A tyrosine, the only aromatic residue in the site, sits among the charged and polar side chains of a helical surface on the target, a lysozyme inhibitor LprI family protein from Roseibium. A 73-residue minibinder was varied against this surface. Nothing was tested at the bench, and all structures and effects on binding are a model's predictions.

Target sequence: MFKPQILALFCLSTAWALSAEAQDVRYSDQPLEACLQGATTAIEEQGCIGLASQACQDANDLGGTTVGMVACGGKEAEFWDRKLNEIYGSLVKKAEANDREMKEIGATVPLILPALRDMQRAWITYRDRTCDYEYSQWGGGTGGGPASVACQSRMTALQYIYLKHSWPFDN

Starting binder sequence: NLDPDDLLYTSPVFPPKDFYDPDNDREVEASKVYDVEDGEYYYAYEDENGNTYIYDEDGNLQLEFDGPLEHSV

Predicted structure:
Amino acid sequence: MFKPQILALFCLSTAWALSAEAQDVRYSDQPLEACLQGATTAIEEQGCIGLASQACQDANDLGGTTVGMVACGGKEAEFWDRKLNEIYGSLVKKAEANDREMKEIGATVPLILPALRDMQRAWITYRDRTCDYEYSQWGGGTGGGPASVACQSRMTALQYIYLKHSWPFDN
Amino acid sequence: NLDPDDLLYTSPVFPPKDFYDPDNDREVEASKVYDVEDGEYYYAYEDENGNTYIYDEDGNLQLEFDGPLEHSV
């Protein structure tokens, strides 16, 4: 049985490291924005991952510590999460419009919107379990926090890049 | 008006929000969610019975419904 309370508890459980270790750092999205502006392929976009976190670590005295790495990495992960939400919201609107048009003309074709939603729901679970697995590999060591946040950043960025290039009907 | 199908759990890197909900007389620790329709952030709490409550940033209840907010993005 997959009670929603269990799922919500997993979300709250993963917040333990983020809430307890959050720090104020000098952080900017600019390294990511500049890198993405110059990138034209998915491979080039993947090369942007980690740039804002690294710049943040370089700009702060505590950047070489576990706490600083988590704080800086968290800020970059927030950037990728915003990008993902924006592109996913755009795709939802496109899928809704497409499915409505097919229904109006009497087409009996697979619906895009349910498939998009089901895929992203599965991806959220996969991301979080993957990052919990990578965290667990540290056996309670201090590298676990940075590894978990880096995992969240990487997984989210890769999903953003996938979704950005996934809609087949645009130029 | 919020629609549960449009609400997305955000990454756990976003800290949960703690507040008191006077309408339901409870302390809540709610997880950050994104509304794809209006582009704004909200906070989701699931009670012991599996019912879900959606609050705005100020802690005002905006939506409640039976059952979970599924992993919709």
């Amino acid at each position: 049985m997959f009670k929603p309370q269990i799922l919500a508890l997993f979300c709250l459980s993963t917040a333990w490291a983020l809430s307890a270790e959050a720090q104020d750092v000098r952080y900017s999205d600019q390294p990511l924005e500049a890198c993405l502006q110059g990138a034209t392929t998915a491979i080039e976009e993947q090369g942007c991952i980690g740039l804002a976190s690294q710049a943040c670590q370089d700009a702060n005295d505590l950047g070489g510590t576990t706490v600083g790495m988590v704080a800086c990495g968290g800020k970059e992960a927030e950037f990728w999460d915003r990008k993902l939400n924006e592109i996913y919201g755009s795709l939802v609107k496109k899928a809704e419009a497409n499915d409505r048009e097919m229904k109006e003309i009497g087409a009996t074709v697979p619906l895009i919107l349910p498939a998009l939603r089901d895929m992203q729901r599965a991806w959220i679970t996969y991301r979080d379990r993957t990052c919990d697995y990578e965290y667990s590999q540290w056996g309670g060591g201090t590298g676990g926090g940075p590894a978990s946040v880096a995992c969240q950043s990487r997984m989210t960025a890769l999903q953003y890049i996938y979704l950005k290039h996934s809609w087949p009907f645009d130029n | 008006n919020l629609d549960p199908d449009d609400l997305l759990y955000t990454s756990p890197v976003f800290p949960p929000k703690d507040f008191y909900d006077p309408d339901n007389d409870r302390e809540v620790e709610a997880s950050k969610v994104y509304d794809v329709e209006d582009g704004e952030y909200y906070y989701a709490y699931e009670d012991e019975n599996g019912n879900t409550y959606i609050y705005d940033e100020d802690g005002n209840l905006q939506l409640e419904f039976d059952g979970p907010l599924e992993h919709s993005v």

In the starting model, that tyrosine, the target's Tyr88, lay against binder Leu8 and Val36. A binder loop from Ser11 to Phe14 covered target Ala77, Glu78, Asp81, Asp128 and Gln152. Binder Asp6, Glu37 and Glu70 formed salt bridges with target Arg117, Lys93 and Arg121, respectively. Every substitution below was made in the binder, on the best design so far, called the current lead.

## Candidate 1: positions 11, 13 and 70

Ser11Asp, Val13Pro and Glu70Ile made a far poorer predicted binder, with no reliable pose. Ser11 had hydrogen-bonded to target Asp81 and Gln152, and an aspartate there might repel Asp81. Proline also constrains the loop backbone, while isoleucine cannot keep the salt bridge to target Arg121. Any of these could have contributed.

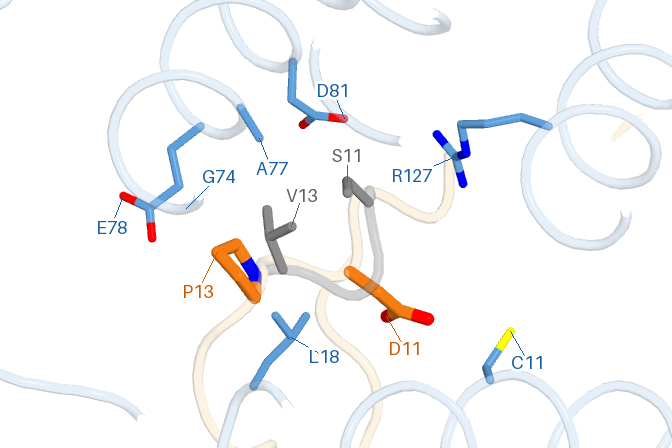
Val13Pro and Ser11Asp overlaid on the earlier pose near target Ala77, Glu78 and Asp81, with old side chains gray, new ones orange and target residues blue. Throughout, dashed lines are the polar contacts of just the one model drawn; the description keeps to bonds found in a majority of the models.

## Candidate 2: positions 70, 71 and 72

With Glu70Gln, His71Trp and Ser72Lys, computed binding went down, and the model could not place the binder with confidence. All three original tail residues had touched target Arg121. Trading an acid for an amide and adding a lysine plausibly made the tail a poorer partner for arginine.

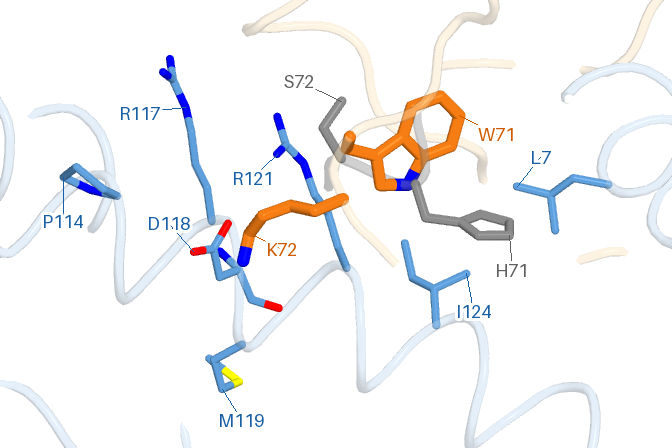
His71Trp and Ser72Lys overlaid on the earlier pose near target Arg117, Asp118 and Arg121.

## Candidate 3: positions 10, 71 and 72

Thr10Asn, His71Ile and Ser72Leu left the design less likely to bind, by the model, and its pose uncertain. Loop residue Thr10 had only grazed target Asp81, Asn85 and Arg127. The tail substitutions put hydrophobic groups where polar ones had met target Arg121, a possible mismatch, though their effect could not be separated from that of Thr10Asn.

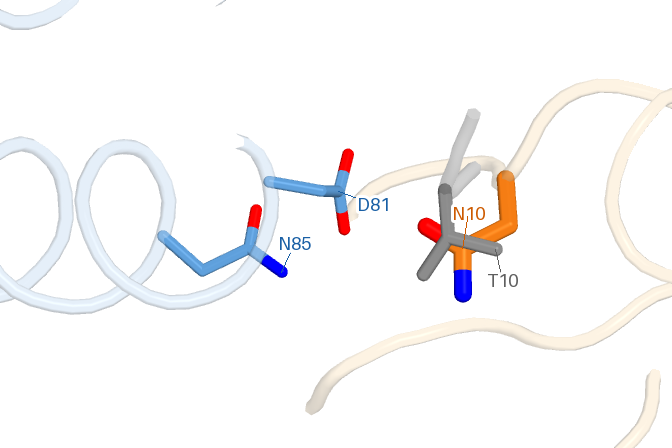
Thr10Asn overlaid on the earlier pose beside target Asp81 and Asn85.

## Candidate 4: positions 10, 11 and 29

The substitutions Thr10Asn, Ser11His and Glu29Tyr weakened the modelled interaction greatly, and no dependable pose emerged. Glu29, on the third strand, had made no lasting contact with the target. Suspicion therefore fell on the loop, where histidine may have been too large for the serine's place between target Asp81 and Gln152.

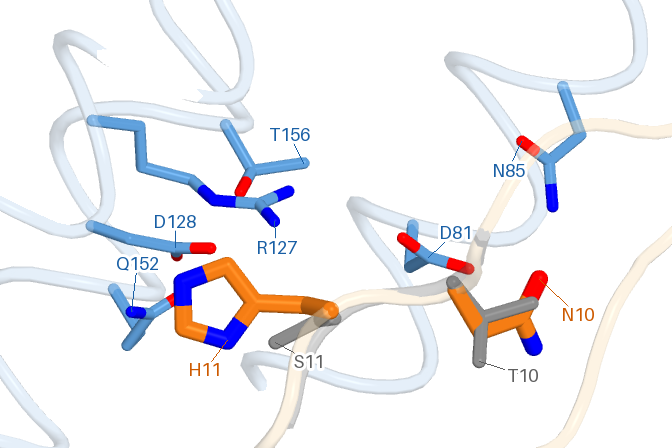
Ser11His and Thr10Asn overlaid on the earlier pose near target Asp81, Arg127 and Gln152.

## Candidate 5: position 36

Val36Ala gave a better predicted binder. In this loop, valine had rested on target Tyr88 and Gly89, whereas alanine met Tyr88 and Val92. Nearby, binder Tyr34 gained a hydrogen bond to the backbone of target Asn85, and binder Glu37 gained a backbone hydrogen bond with target Lys93. The smaller side chain may have let this stretch settle more comfortably against the helix. The candidate became the current lead.

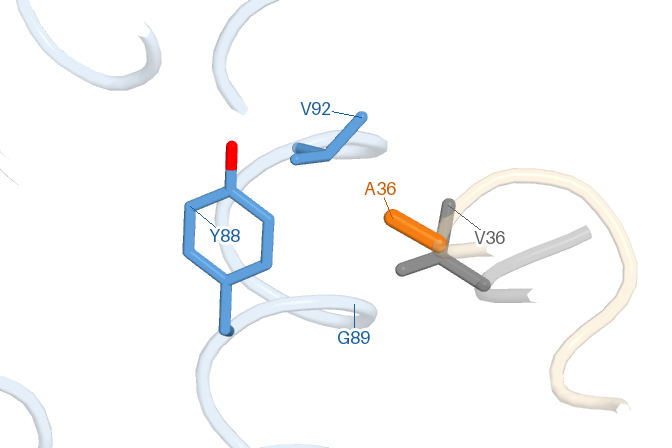
Val36Ala beside target Tyr88, Gly89 and Val92.

## Candidate 6: positions 13, 34 and 70

Combining Val13Leu, Tyr34Asp and Glu70Tyr sent computed binding sharply down and left the binder's placement unresolved. Val13 had fitted against target Gly74, Ala77, Glu78 and Gln152, where leucine's different shape might fit less well. Aspartate removed the third-strand ring that had covered target Asn85. Glu70 by then only brushed target Arg121, making it a less obvious cause.

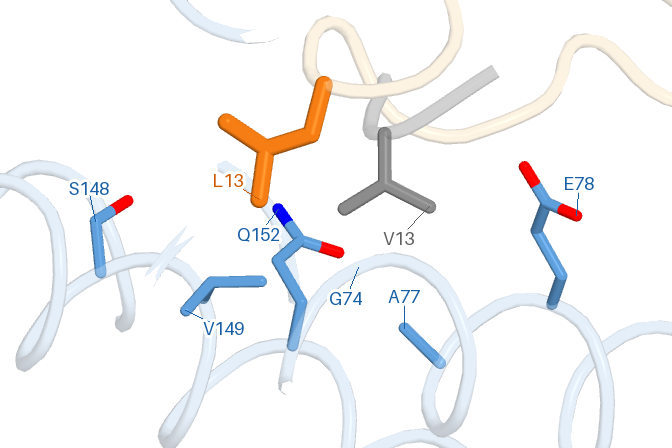
Val13Leu near target Gly74, Ala77, Glu78 and Gln152.

## Candidate 7: positions 11, 13 and 72

A candidate carrying Ser11Lys, Val13Gly and Ser72Leu was much less likely to bind, by the model, which found no convincing pose. Lysine might seem suited to target Asp81, but it is far longer than serine and would also approach target Arg127. Glycine gave up the valine's nonpolar contact. Ser72 had had no stable contact to lose.

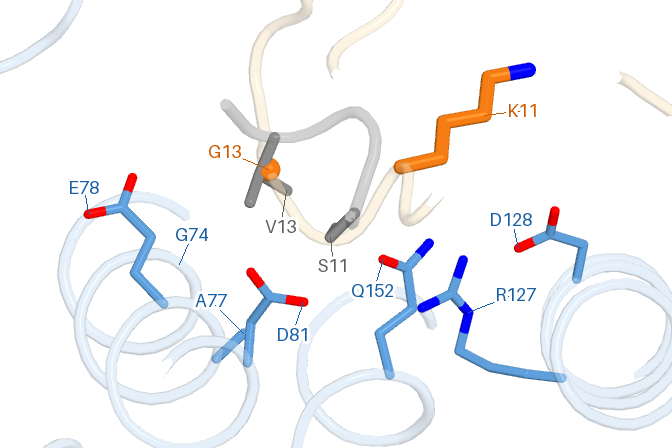
Val13Gly and Ser11Lys near target Ala77, Asp81, Arg127 and Gln152.

## Candidate 8: positions 6, 13 and 34

After Asp6Glu, Val13Met and Tyr34Ile, the modelled interaction was far weaker, with no trustworthy pose. Asp6 had paired with target Arg117 while lying close to target Glu96, so a longer acid could have upset that balance. Methionine replaced a compact side chain with a flexible one, and isoleucine lacked the hydroxyl for bonding to target Asn85.

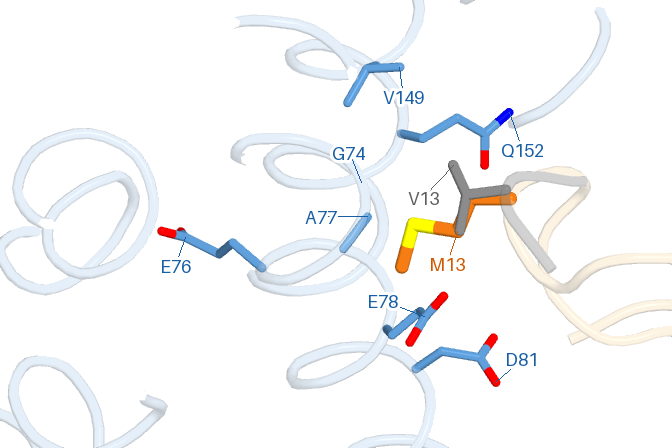
Val13Met overlaid on the earlier pose near target Ala77, Glu78, Val149 and Gln152.

## Candidate 9: position 34

Tyr34Trp alone produced a much poorer predicted binder that the model could not dock reliably. Tyrosine had both covered target Asn85 and hydrogen-bonded to its backbone. Tryptophan is also aromatic, but its bulk and lack of a hydroxyl may have disturbed that arrangement in this particular lead.

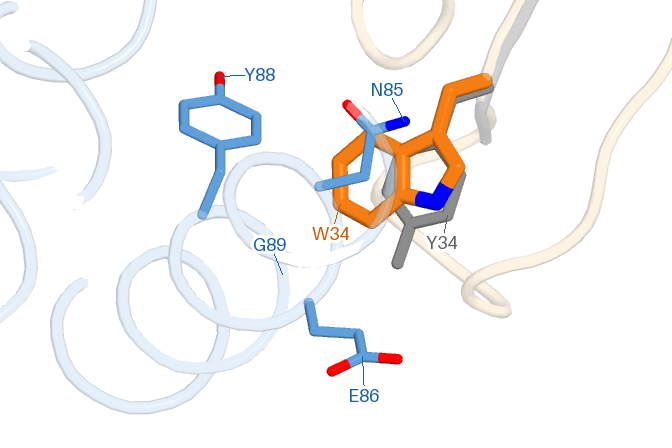
Tyr34Trp overlaid on the earlier pose near target Asn85, Tyr88 and Gly89.

## Candidate 10: position 14

Computed binding fell steeply with Phe14Lys, and the pose became uncertain. The phenylalanine had lain across target Glu78 and Asp81. Although two acids might appear to invite a lysine, the result suggested that a broad, rigid ring served this spot better than a complementary charge on a flexible chain.

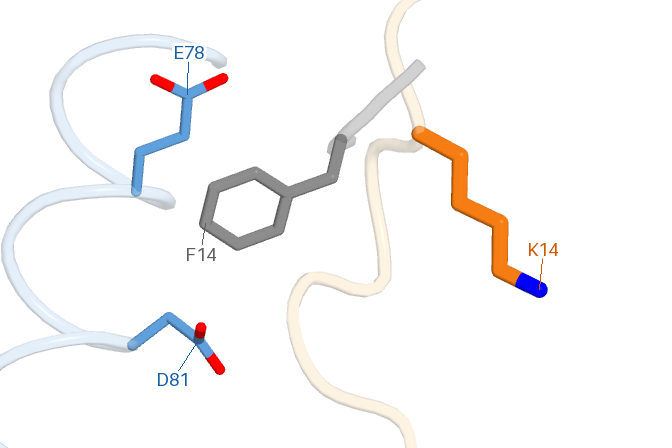
Phe14Lys beside target Glu78 and Asp81.

## Candidate 11: positions 13, 34 and 70

Val13Ile, Tyr34Trp and Glu70Asp together made the design more likely to bind, by the model. Ile13 kept target Gln152 but exchanged Gly74, Ala77 and Glu78 for the hydrophobic Val149. Trp34 covered target Asn85 without the earlier hydrogen bond, and Asp70 lightly touched target Arg121 and Thr125.

Elsewhere, binder Phe14 reached target Ala77, and binder Thr10 and Tyr41 gained hydrogen bonds to target Arg127 and Asp81, respectively. Backbone hydrogen bonds from binder Asp5, Ser11 and Glu37 were lost. Since Tyr34Trp had been harmful alone, its effect evidently depended on its companions, perhaps through a shift in how the binder sat. All three substitutions were carried forward.

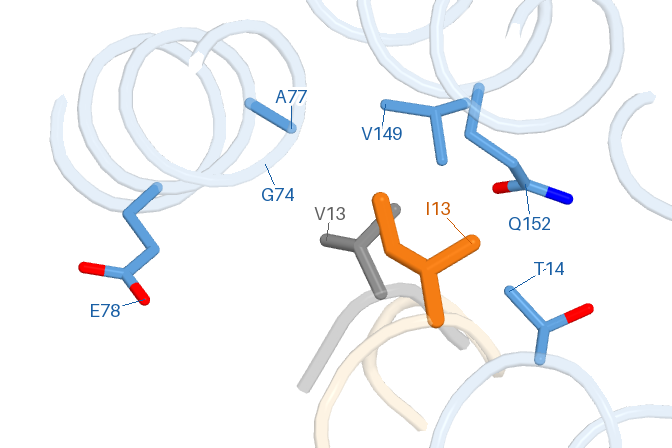
Val13Ile near target Ala77, Val149 and Gln152.

## Candidate 12: positions 12, 15 and 34

Pro12Tyr, Pro15Lys and Trp34Asp yielded a far poorer predicted binder without a settled pose. Pro12 had nestled against target Cys11, Asp128 and Gln152, while Pro15 only skimmed target Ser19. Removing both prolines may have loosened the loop, and aspartate again stripped away the ring over target Asn85.

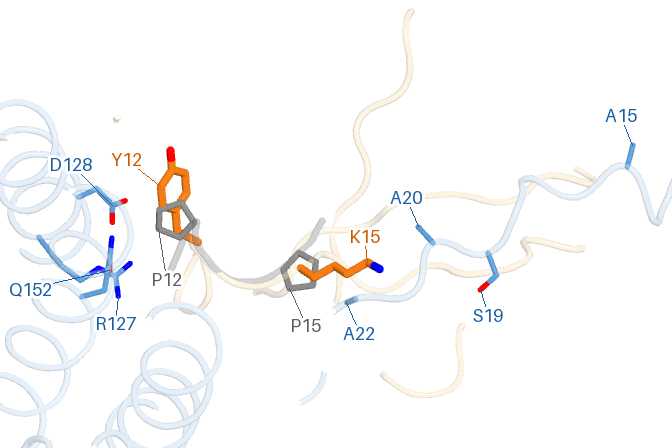
Pro12Tyr and Pro15Lys near target Ser19, Asp128 and Gln152.

## Candidate 13: positions 9, 12 and 70

With Tyr9Asn, Pro12Phe and Asp70Ile, the modelled interaction got much weaker and no clear pose was found. Tyr9, on the first strand, and Asp70 had been only marginal contacts. That made the swap of the closely fitted Pro12 for a large ring a reasonable suspect, although Tyr9 could also have supported the binder's fold.

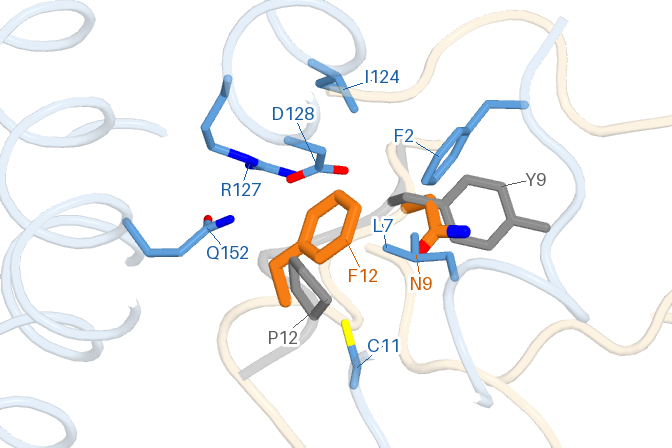
Pro12Phe and Tyr9Asn overlaid on the earlier pose near target Ile124, Arg127, Asp128 and Gln152.

## Candidate 14: positions 3, 6 and 8

Asp3Ser, Asp6Asn and Leu8Lys drove computed binding far down, leaving the pose in doubt. Leu8, on the first strand, had sat among target Tyr88, Gln120, Arg121 and Ile124. Lysine brought a charge into that partly hydrophobic patch just as both acids near target Arg117 were neutralized, including the salt-bridging Asp6. The segment had probably become too positive for its surroundings.

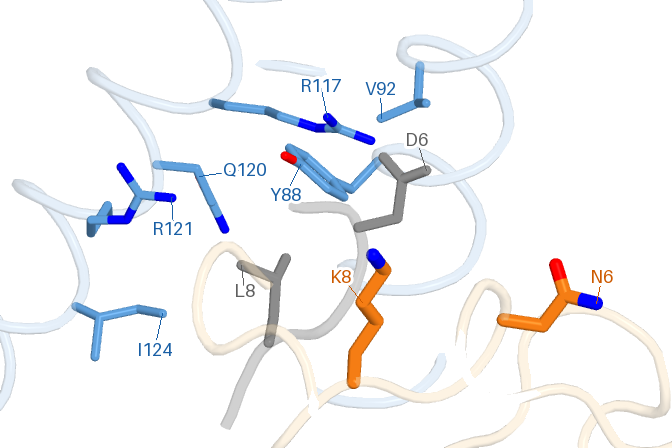
Leu8Lys and Asp6Asn near target Tyr88, Arg117, Arg121 and Ile124.

## Candidate 15: positions 10, 32 and 37

Thr10Glu, Lys32Arg and Glu37Lys strengthened the modelled interaction. On the third strand, Arg32 formed a salt bridge with target Asp81, where lysine had made no consistent contact. Glu37 had sat near the like-charged target Glu96, whereas Lys37 paired with it and leaned on target Val92. Glu10 exchanged the threonine's backbone bond to target Arg127 for a hydrogen bond to target Asn85.

Binder Asp5 regained its backbone bond to target Arg121, Asp70 bonded to target Thr125, and Ser11 pressed against target Gln152, while Tyr41 lost its bonds to target Asp81 and Asn85. Glu10 and Lys37 also lay near like charges, target Asp81 and Arg117 respectively. The new pairings may have outweighed these costs, though no substitution could be credited individually. This became the current lead.

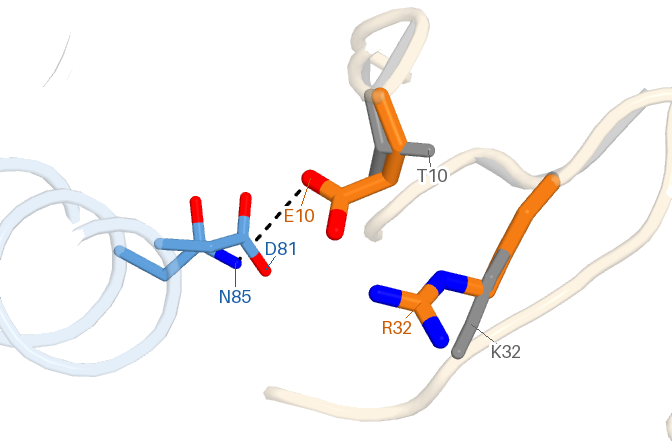
Thr10Glu and Lys32Arg beside target Asp81 and Asn85.

## Candidate 16: positions 11, 41 and 71

The design bearing Ser11Gln, Tyr41Leu and His71Asp was far less likely to bind, by the model, and had no well-defined pose. Tyr41, on the fourth strand, and His71 had touched the target only lightly. Ser11 had been hydrogen-bonded to target Gln152, and the longer glutamine may not have fitted there.

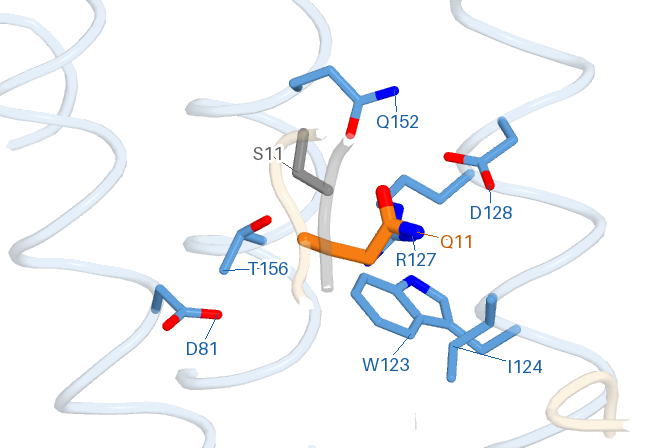
Ser11Gln overlaid on the earlier pose near target Asp81, Arg127, Asp128 and Gln152.

## Candidate 17: position 11

Ser11Trp by itself gave a much poorer predicted binder. Tryptophan reached target Ala77, Arg127, Val149 and Gln152, but the serine's hydrogen bond disappeared. Binder Pro12 lost contact with target Asp128 and Gln152, and Ile13 also lost Gln152. The ring apparently made its own contacts by displacing its neighbours, consistent with the setbacks in every other candidate that enlarged this position.

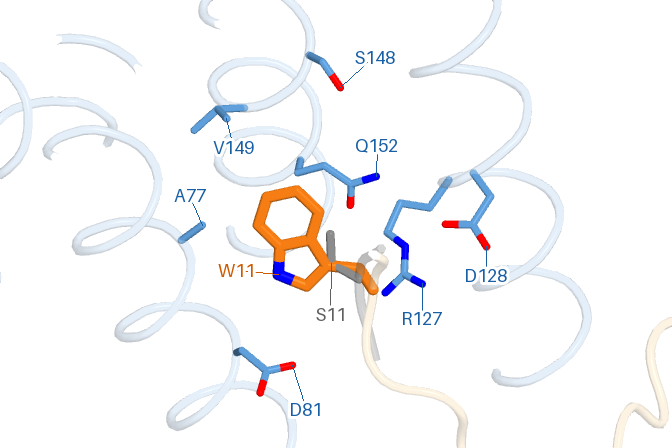
Ser11Trp near target Ala77, Arg127, Val149 and Gln152.

## Candidate 18: position 10

Glu10Ile lowered computed binding greatly, and the model no longer placed the binder securely. Isoleucine removed a like charge beside target Asp81, but also the hydrogen bond to target Asn85. Threonine had been tolerated in earlier leads, so polarity may have mattered more here than charge.

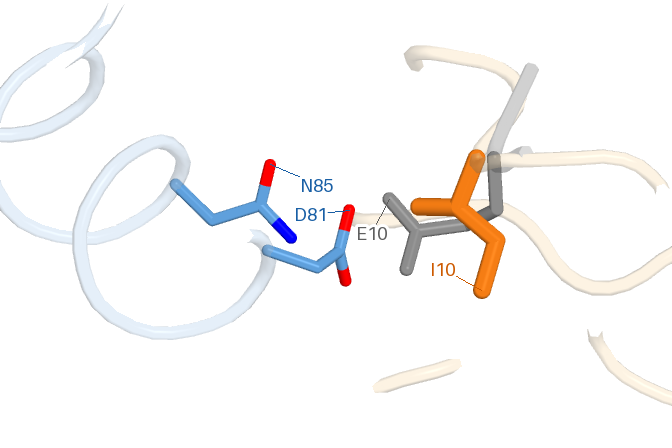
Glu10Ile beside target Asp81 and Asn85.

## What the predictions favor

Candidate 15 was the best design overall, a far better predicted binder than the start, with a confidently modelled interface. It carried Thr10Glu, Val13Ile, Lys32Arg, Tyr34Trp, Val36Ala, Glu37Lys and Glu70Asp.

Final binder sequence: NLDPDDLLYESPIFPPKDFYDPDNDREVEASRVWDAKDGEYYYAYEDENGNTYIYDEDGNLQLEFDGPLDHSV

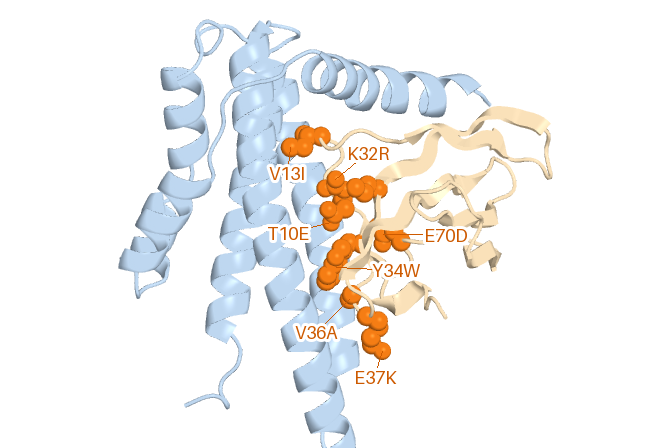
The whole final complex, with the target pale blue, the binder pale orange and side chains that differ from the start as orange spheres.

The predictions favored a closely fitted binder loop: a polar residue at 10 for target Asn85, a small serine at 11 and proline at 12 against target Gln152, a branched hydrophobic residue at 13 near target Val149, and phenylalanine at 14 over target Ala77, Glu78 and Asp81. Around target Tyr88, they favored leucine at binder position 8 and a small alanine at 36. An aromatic ring at binder position 34 covered target Asn85, with tryptophan accepted only alongside other substitutions.

The best model also matched charges, pairing binder Asp6 with target Arg117, binder Arg32 with target Asp81, and binder Lys37 with target Glu96. The backbone of binder residues 4, 5 and 7 held target Arg121, and binder Asp70 bonded to target Thr125.

Single substitutions argued most directly against bulk at binder position 11, lysine at 14 and a nonpolar side chain at 10. Combined substitutions suggested, less firmly, avoiding large rings at 12, loss of the ring at 34, and added positive charge near the target's arginines at positions 8 and 72.